# Side-chain changes in a minibinder for a carrier domain-containing protein

The target is a carrier domain-containing protein from Polynucleobacter: MLTFDNIISLIQDSLDGLYSASMIESKIQISDNTPLFGGQSNIDSMCFVALITDVEDGLCRSTGKDVFVVLSDIEELYPDSPVLTAGMLANYLVSLGND

The starting design is an 88-residue minibinder: SFKELAKFLLELRRHIYQNYPEFREEFKEFLRFLHDFFYGEYPPESGEESIEGVKEALEEFVKDRPELKELEKIFSDFYDEWIEERNQ

Here is the predicted structure of the unmutated complex.
Amino acid sequence: MLTFDNIISLIQDSLDGLYSASMIESKIQISDNTPLFGGQSNIDSMCFVALITDVEDGLCRSTGKDVFVVLSDIEELYPDSPVLTAGMLANYLVSLGND
Amino acid sequence: SFKELAKFLLELRRHIYQNYPEFREEFKEFLRFLHDFFYGEYPPESGEESIEGVKEALEEFVKDRPELKELEKIFSDFYDEWIEERNQ
């Protein structure tokens, strides 16, 4: 069973991995409100692609299911938000992964 | 925009993984190449250079993989939208 906290930890682990691979210049410590995608995010859009691919791979390993982020579905869940935060992504993935 | 490119690449990843799982590792290498293109020694300096670089990388990715020819058509629609935004 996927939990919000498990997914937050996975996102954190993935960001730490990007830093270790020199794909981002600074360690990012996330909270629920950390912007990951959009005009004010702490990482650029191509690094966001790398983050999502790693998170999806991590979810596949832990659940045995292929889980794919569909950004348009997230936009339907949060139609008034200009950014995607770590908390929003985790809420989305909890619902997606437990279907 | 780069936001739309990211959305496109994530949708393309989903498409490859679901329909062409035998090319999963090669597609990971393709995404790594694009990362190096954007963050390497000679990064693109304009949106046109950016989309042309992605176009060339995708053409090279599908060149020896005839199963993946449809990706050129999928990308062509996205490319046309990118160019239209620049010409407004």

The site mixes hydrophobic target residues, including Phe37, Met46, Val49, Phe68 and Leu71, with the acidic Asp44, Glu56, Asp57 and Glu75. The binder meets it mainly through its first two helices. All structures and binding outcomes here are computed, not measured. Each variant is made from, and compared with, the best design so far, the working design.

## Phe38 to Arg

Is Phe38 to Arg favourable for binding? Yes, by prediction. In the binder's second helix, Phe38 packs on target Met46. Arginine keeps that contact and adds a salt bridge to Asp44, while binder Phe2 gains contacts with target Phe37, Leu71 and Glu75. Arginine may suit this acidic spot better than a bulky ring, and it enters the working design.

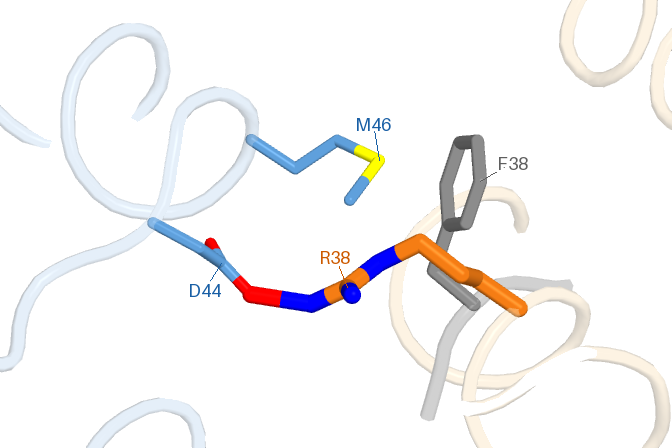
Phe38 to Arg beside Asp44 and Met46, with the old side chain gray, the new orange and target residues blue. Dashes in these pictures mark polar contacts in a single prediction; the description keeps to bonds found in a majority of the models.

## Lys28 to Arg and Glu49 to Val

Should Lys28 to Arg with Glu49 to Val be avoided? Not necessarily; the pair is predicted to be neutral and is not kept. In the second helix, arginine retains the salt bridge to target Asp57 and adds Asp54. The loop valine trades hydrogen bonds to target Ser45 for packing on Met46, but binder Glu48 takes over at Ser45, perhaps compensating.

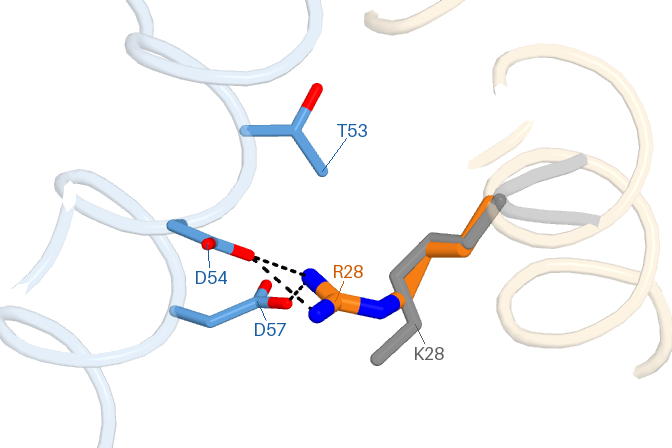
Lys28 to Arg with target Thr53, Asp54 and Asp57.

## Lys7 to Glu

Should we expect Lys7 to Glu to alter binding? Yes, for the worse in the model. This first-helix lysine packs on target Leu71 and pairs with Glu75. Glutamate hardly reaches Leu71 and carries the same charge as Glu75, a likely cost even though binder Lys3 takes up the salt bridge.

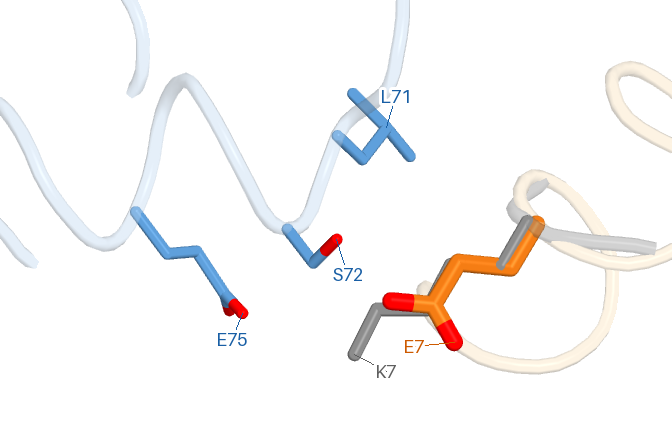
Lys7 to Glu with target Leu71, Ser72 and Glu75.

## Arg32 to Phe

Does Arg32 to Phe make a stronger binder or a weaker one? A weaker one, as modelled. This second-helix position keeps target Met23 and gains Ala50 and Thr53, but loses a hydrogen bond to Ala21's backbone. Binder Phe2 also loses contacts, so the ring may shift the binder's seating.

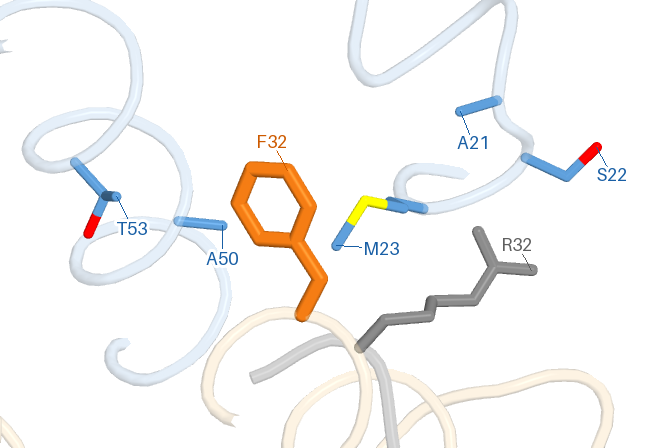
Arg32 to Phe with target Ala21, Met23, Ala50 and Thr53.

## Lys3 to Asn and Arg14 to Val

Is it true that Lys3 to Asn with Arg14 to Val loosens binding? True, by prediction. Near the binder's N-terminus, asparagine turns glancing contacts into packing on target Phe37 and a hydrogen bond to Ser45. In the first helix, valine keeps target Phe68, but neighbouring Arg13 loses its salt bridge to target Asp57. Neither change can be blamed alone.

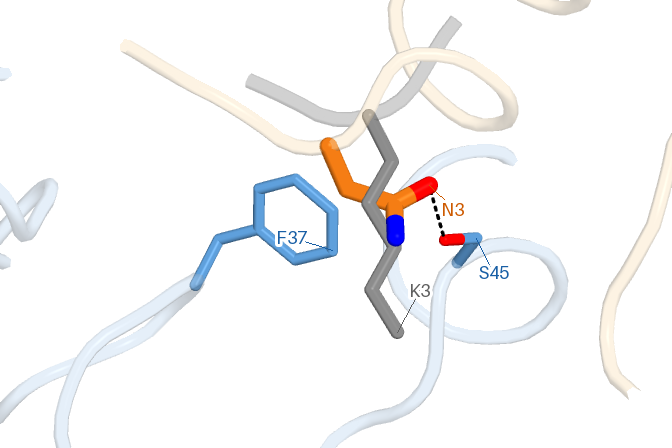
Lys3 to Asn with target Phe37 and Ser45.

## Arg32 to Val

Is Arg32 to Val favourable or unfavourable? Neither; it looks neutral in the model and is set aside. Valine loses the hydrogen bond to target Ala21 and only grazes Met23, so losing that bond probably does not explain the phenylalanine result.

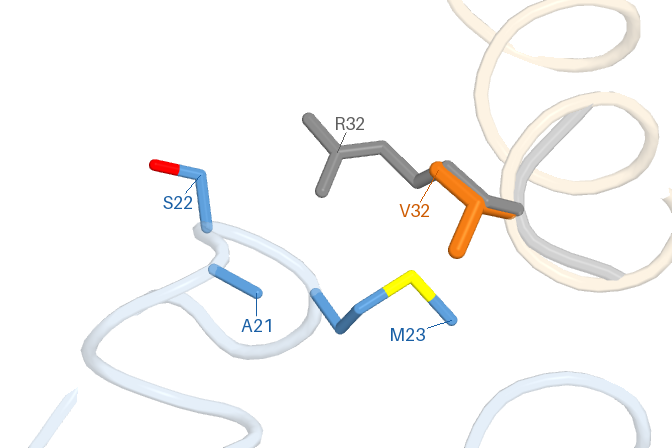
Arg32 to Val with target Ala21, Ser22 and Met23.

## His35 to Phe

Should His35 to Phe be avoided? Yes, predicted binding drops sharply. This second-helix histidine packs on target Met23; phenylalanine also reaches Met46, Val49 and Ala50, while binder Arg13 loses a hydrogen bond to target Thr53. These contacts do not explain so large a loss, though histidine's polarity may matter.

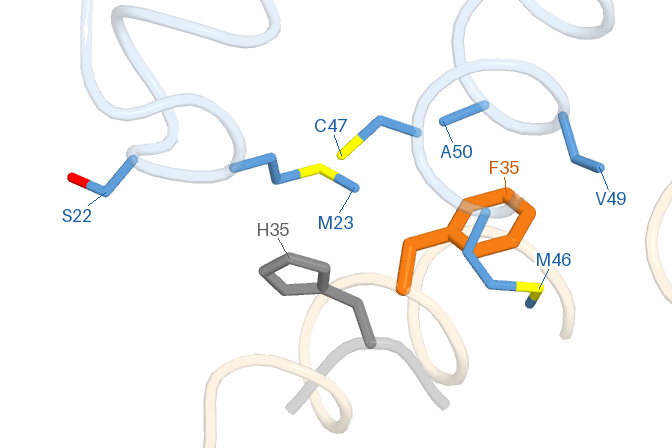
His35 to Phe with target Met23, Met46, Val49 and Ala50.

## Arg38 to Gly

Will Arg38 to Gly leave binding intact? Yes, as computed, and arginine stays. Glycine gives up target Asp44 and Met46, but binder His35 and Leu9, respectively, pick them up. The earlier gain may therefore owe more to removing phenylalanine than to adding a salt bridge.

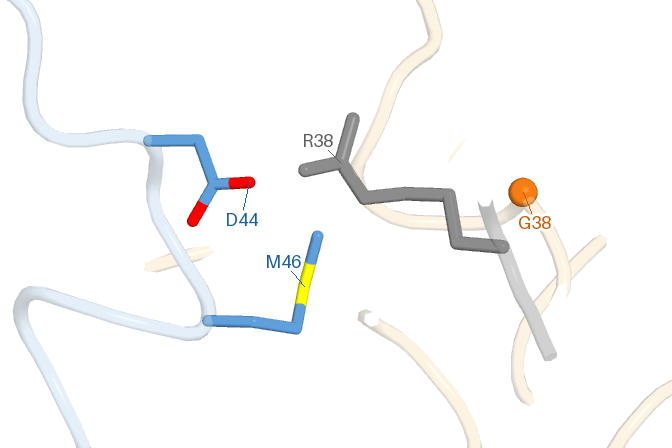
Arg38 to Gly with target Asp44 and Met46.

## Arg13 to Tyr

Is the Arg13 to Tyr variant stronger or weaker? Stronger, by prediction, and it becomes the working design. This first-helix position gives up hydrogen bonds to target Thr53 and salt bridges to Glu56 and Asp57, keeping only packing on Thr53. Binder Phe2 gains target Phe48 and Ile74, and Leu9 gains Met46, so better hydrophobic packing elsewhere may outweigh the loss.

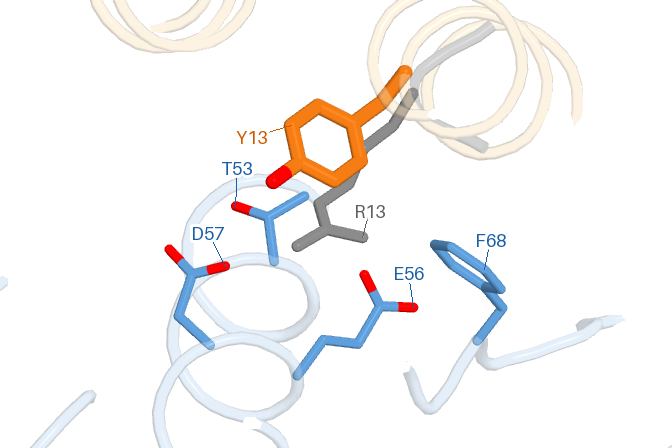
Arg13 to Tyr with target Thr53, Glu56, Asp57 and Phe68.

## Phe2 to Glu

Is it true that Phe2 to Glu binds less tightly? True, and the predicted loss is large. From the binder's N-terminal loop, Phe2 packs against target Phe37, Phe48, Leu71, Ile74, Glu75 and Leu84. Glutamate touches only Ser45, presumably because a charge is ill suited to that largely hydrophobic pocket.

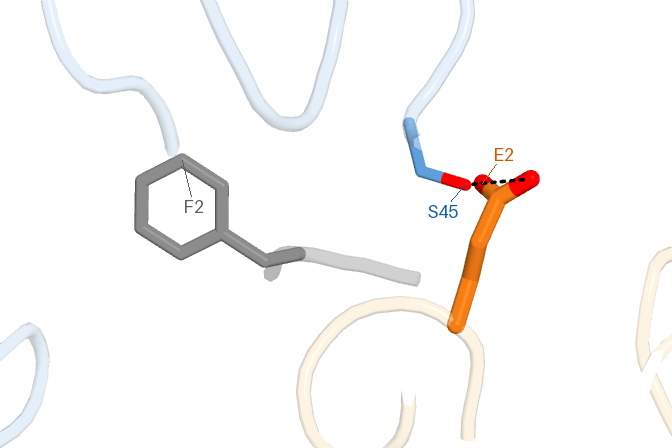
Phe2 to Glu with target Ser45, the old binder overlaid on the new pose.

## Phe2 to Glu and Tyr17 to Lys

Is Phe2 to Glu with Tyr17 to Lys favourable? No, the model finds it unfavourable. Glutamate again leaves the pocket for target Ser45. In the first helix, lysine keeps target Phe68 and swaps tyrosine's hydrogen bond to Asp66 for a salt bridge to Glu56. The loss is smaller than with glutamate alone, so lysine may partly compensate.

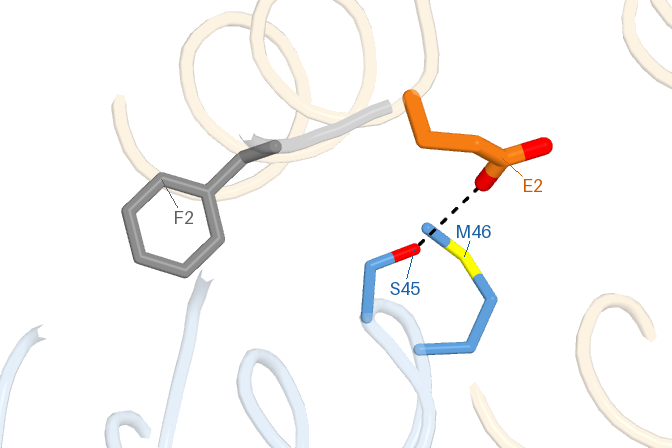
Phe2 to Glu with target Ser45 and Met46, the old binder overlaid on the new pose.

## Arg14 to His and Leu34 to Ala

Should Arg14 to His with Leu34 to Ala be avoided? No, predicted binding improves, and both join the working design. Histidine keeps arginine's contact with target Phe68 and adds packing and a hydrogen bond to Glu56. In the second helix, alanine nearly lets go of target Met46. The new bond or the reduced bulk could help; the credit cannot be divided.

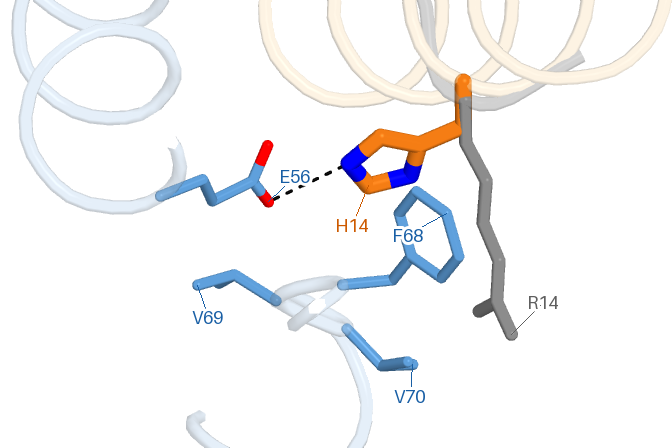
Arg14 to His with target Glu56, Phe68, Val69 and Val70.

## Arg32 to Ala

Should we expect Arg32 to Ala to alter binding? No, the prediction holds level, and arginine stays. Both side chains pack on target Met23, so a methyl group seems enough here.

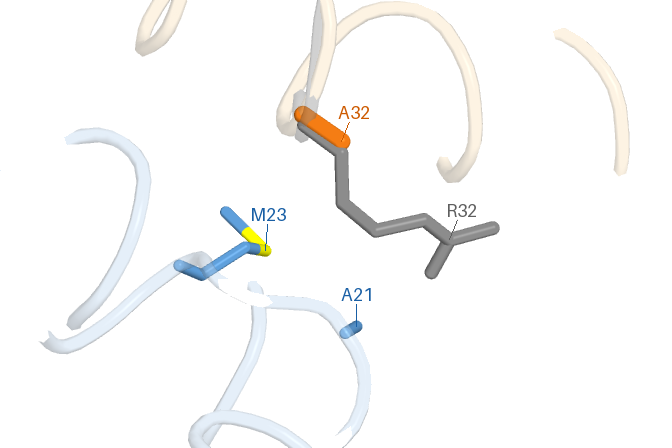
Arg32 to Ala with target Ala21 and Met23.

## Gln18 to Glu

Does Gln18 to Glu strengthen or weaken binding? Neither, as modelled, and it is not adopted. In the first helix, both similarly shaped side chains pack on target Phe68, apparently regardless of charge.

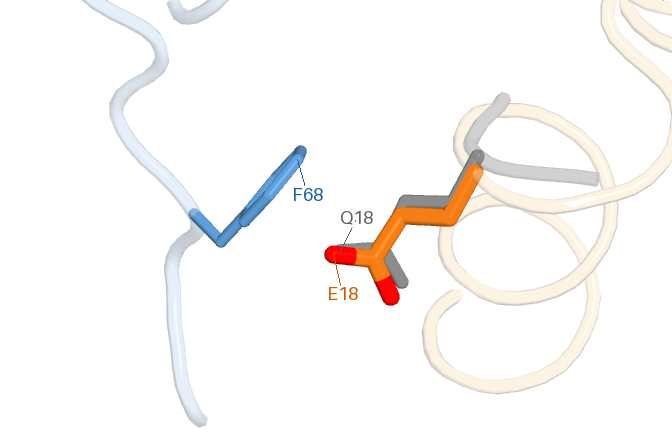
Gln18 to Glu with target Phe68.

## Arg86 to Asn

Is it true that Arg86 to Asn weakens binding? False; predicted binding is roughly equal, and arginine remains. Neither side chain, out in the binder's fourth helix, makes lasting contact with the target.

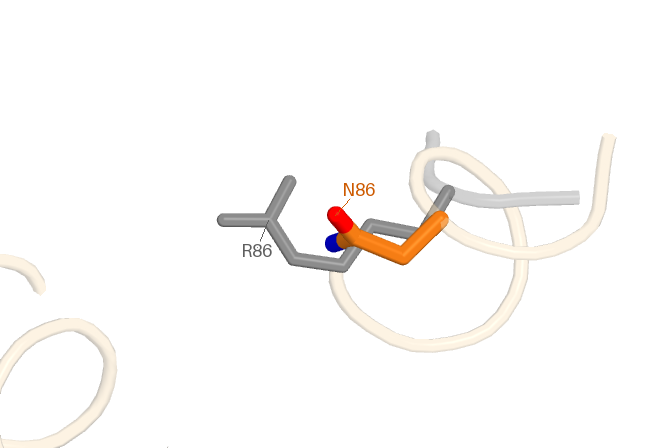
Arg86 to Asn, with no target residue near enough to draw.

## Arg32 to Leu

Is Arg32 to Leu favourable or unfavourable? Neither, by prediction, so it is left out. Leucine packs on target Met23 as arginine does. With valine and alanine also tolerated, phenylalanine's trouble seems to be its ring rather than hydrophobicity.

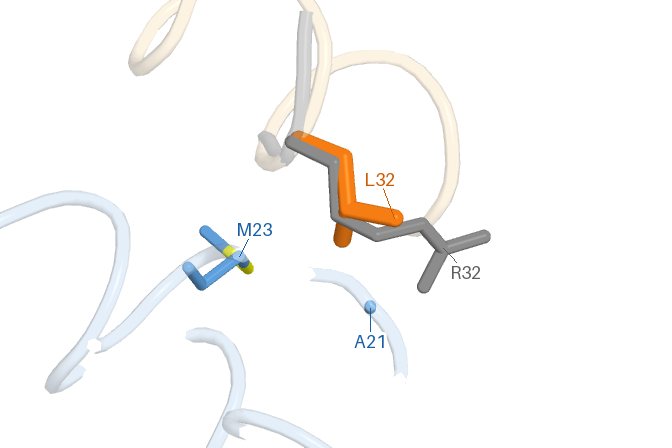
Arg32 to Leu with target Ala21 and Met23.

## Gln18 to Met

Should Gln18 to Met be avoided? Not necessarily; it is computed to be neutral, and glutamine stays. Methionine packs on target Phe68 too, suggesting that extra hydrophobicity buys little here.

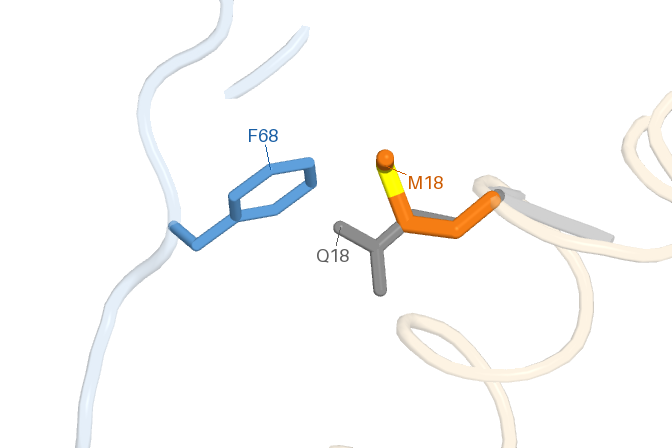
Gln18 to Met with target Phe68.

## Phe2 to Glu and Gln88 to Asn

Will Phe2 to Glu with Gln88 to Asn leave binding intact? No, predicted binding worsens. Glutamate trades the pocket for a backbone hydrogen bond to target Ser45, while the binder's C-terminal residue has no steady contact in either form. Losing Phe2 is the likely cause, given its effect alone.

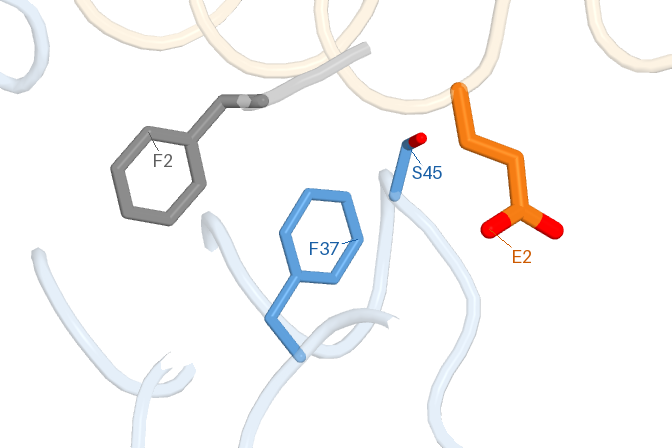
Phe2 to Glu with target Phe37 and Ser45, the old binder overlaid on the new pose.

## The resulting design

The best design carries Phe38 to Arg, Arg13 to Tyr, Arg14 to His and Leu34 to Ala, and is predicted to bind far better than the start, with a confidently modelled interface: SFKELAKFLLELYHHIYQNYPEFREEFKEFLRFAHDFRYGEYPPESGEESIEGVKEALEEFVKDRPELKELEKIFSDFYDEWIEERNQ

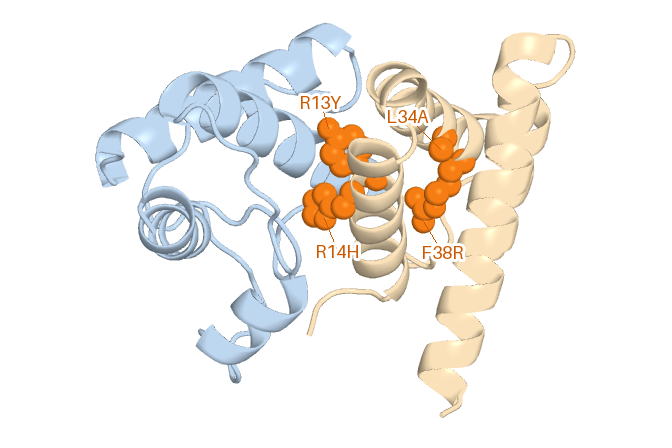
The final complex, with the target pale blue, the binder pale orange and changed side chains as orange spheres.

## What this target wants

The predictions favor an aromatic anchor, binder Phe2, in the pocket around target Phe37, Phe48 and Leu71, and positive Lys7 beside target Glu75. They favor Tyr13 against target Thr53, His35 by target Met23, and His14 against target Glu56 and Phe68, the last tested only together with Ala34. Binder Leu9, Leu10 and Leu31 cover target Val49 and its hydrophobic neighbours, though these were never varied.

Binder positions 18 and 86 tolerate the changes tried, position 32 accepts arginine or aliphatic side chains, and position 38 accepts arginine or glycine. The predictions argue against glutamate at binder positions 2 and 7, and against phenylalanine at 32, 38 and especially 35, however promising its extra contacts look.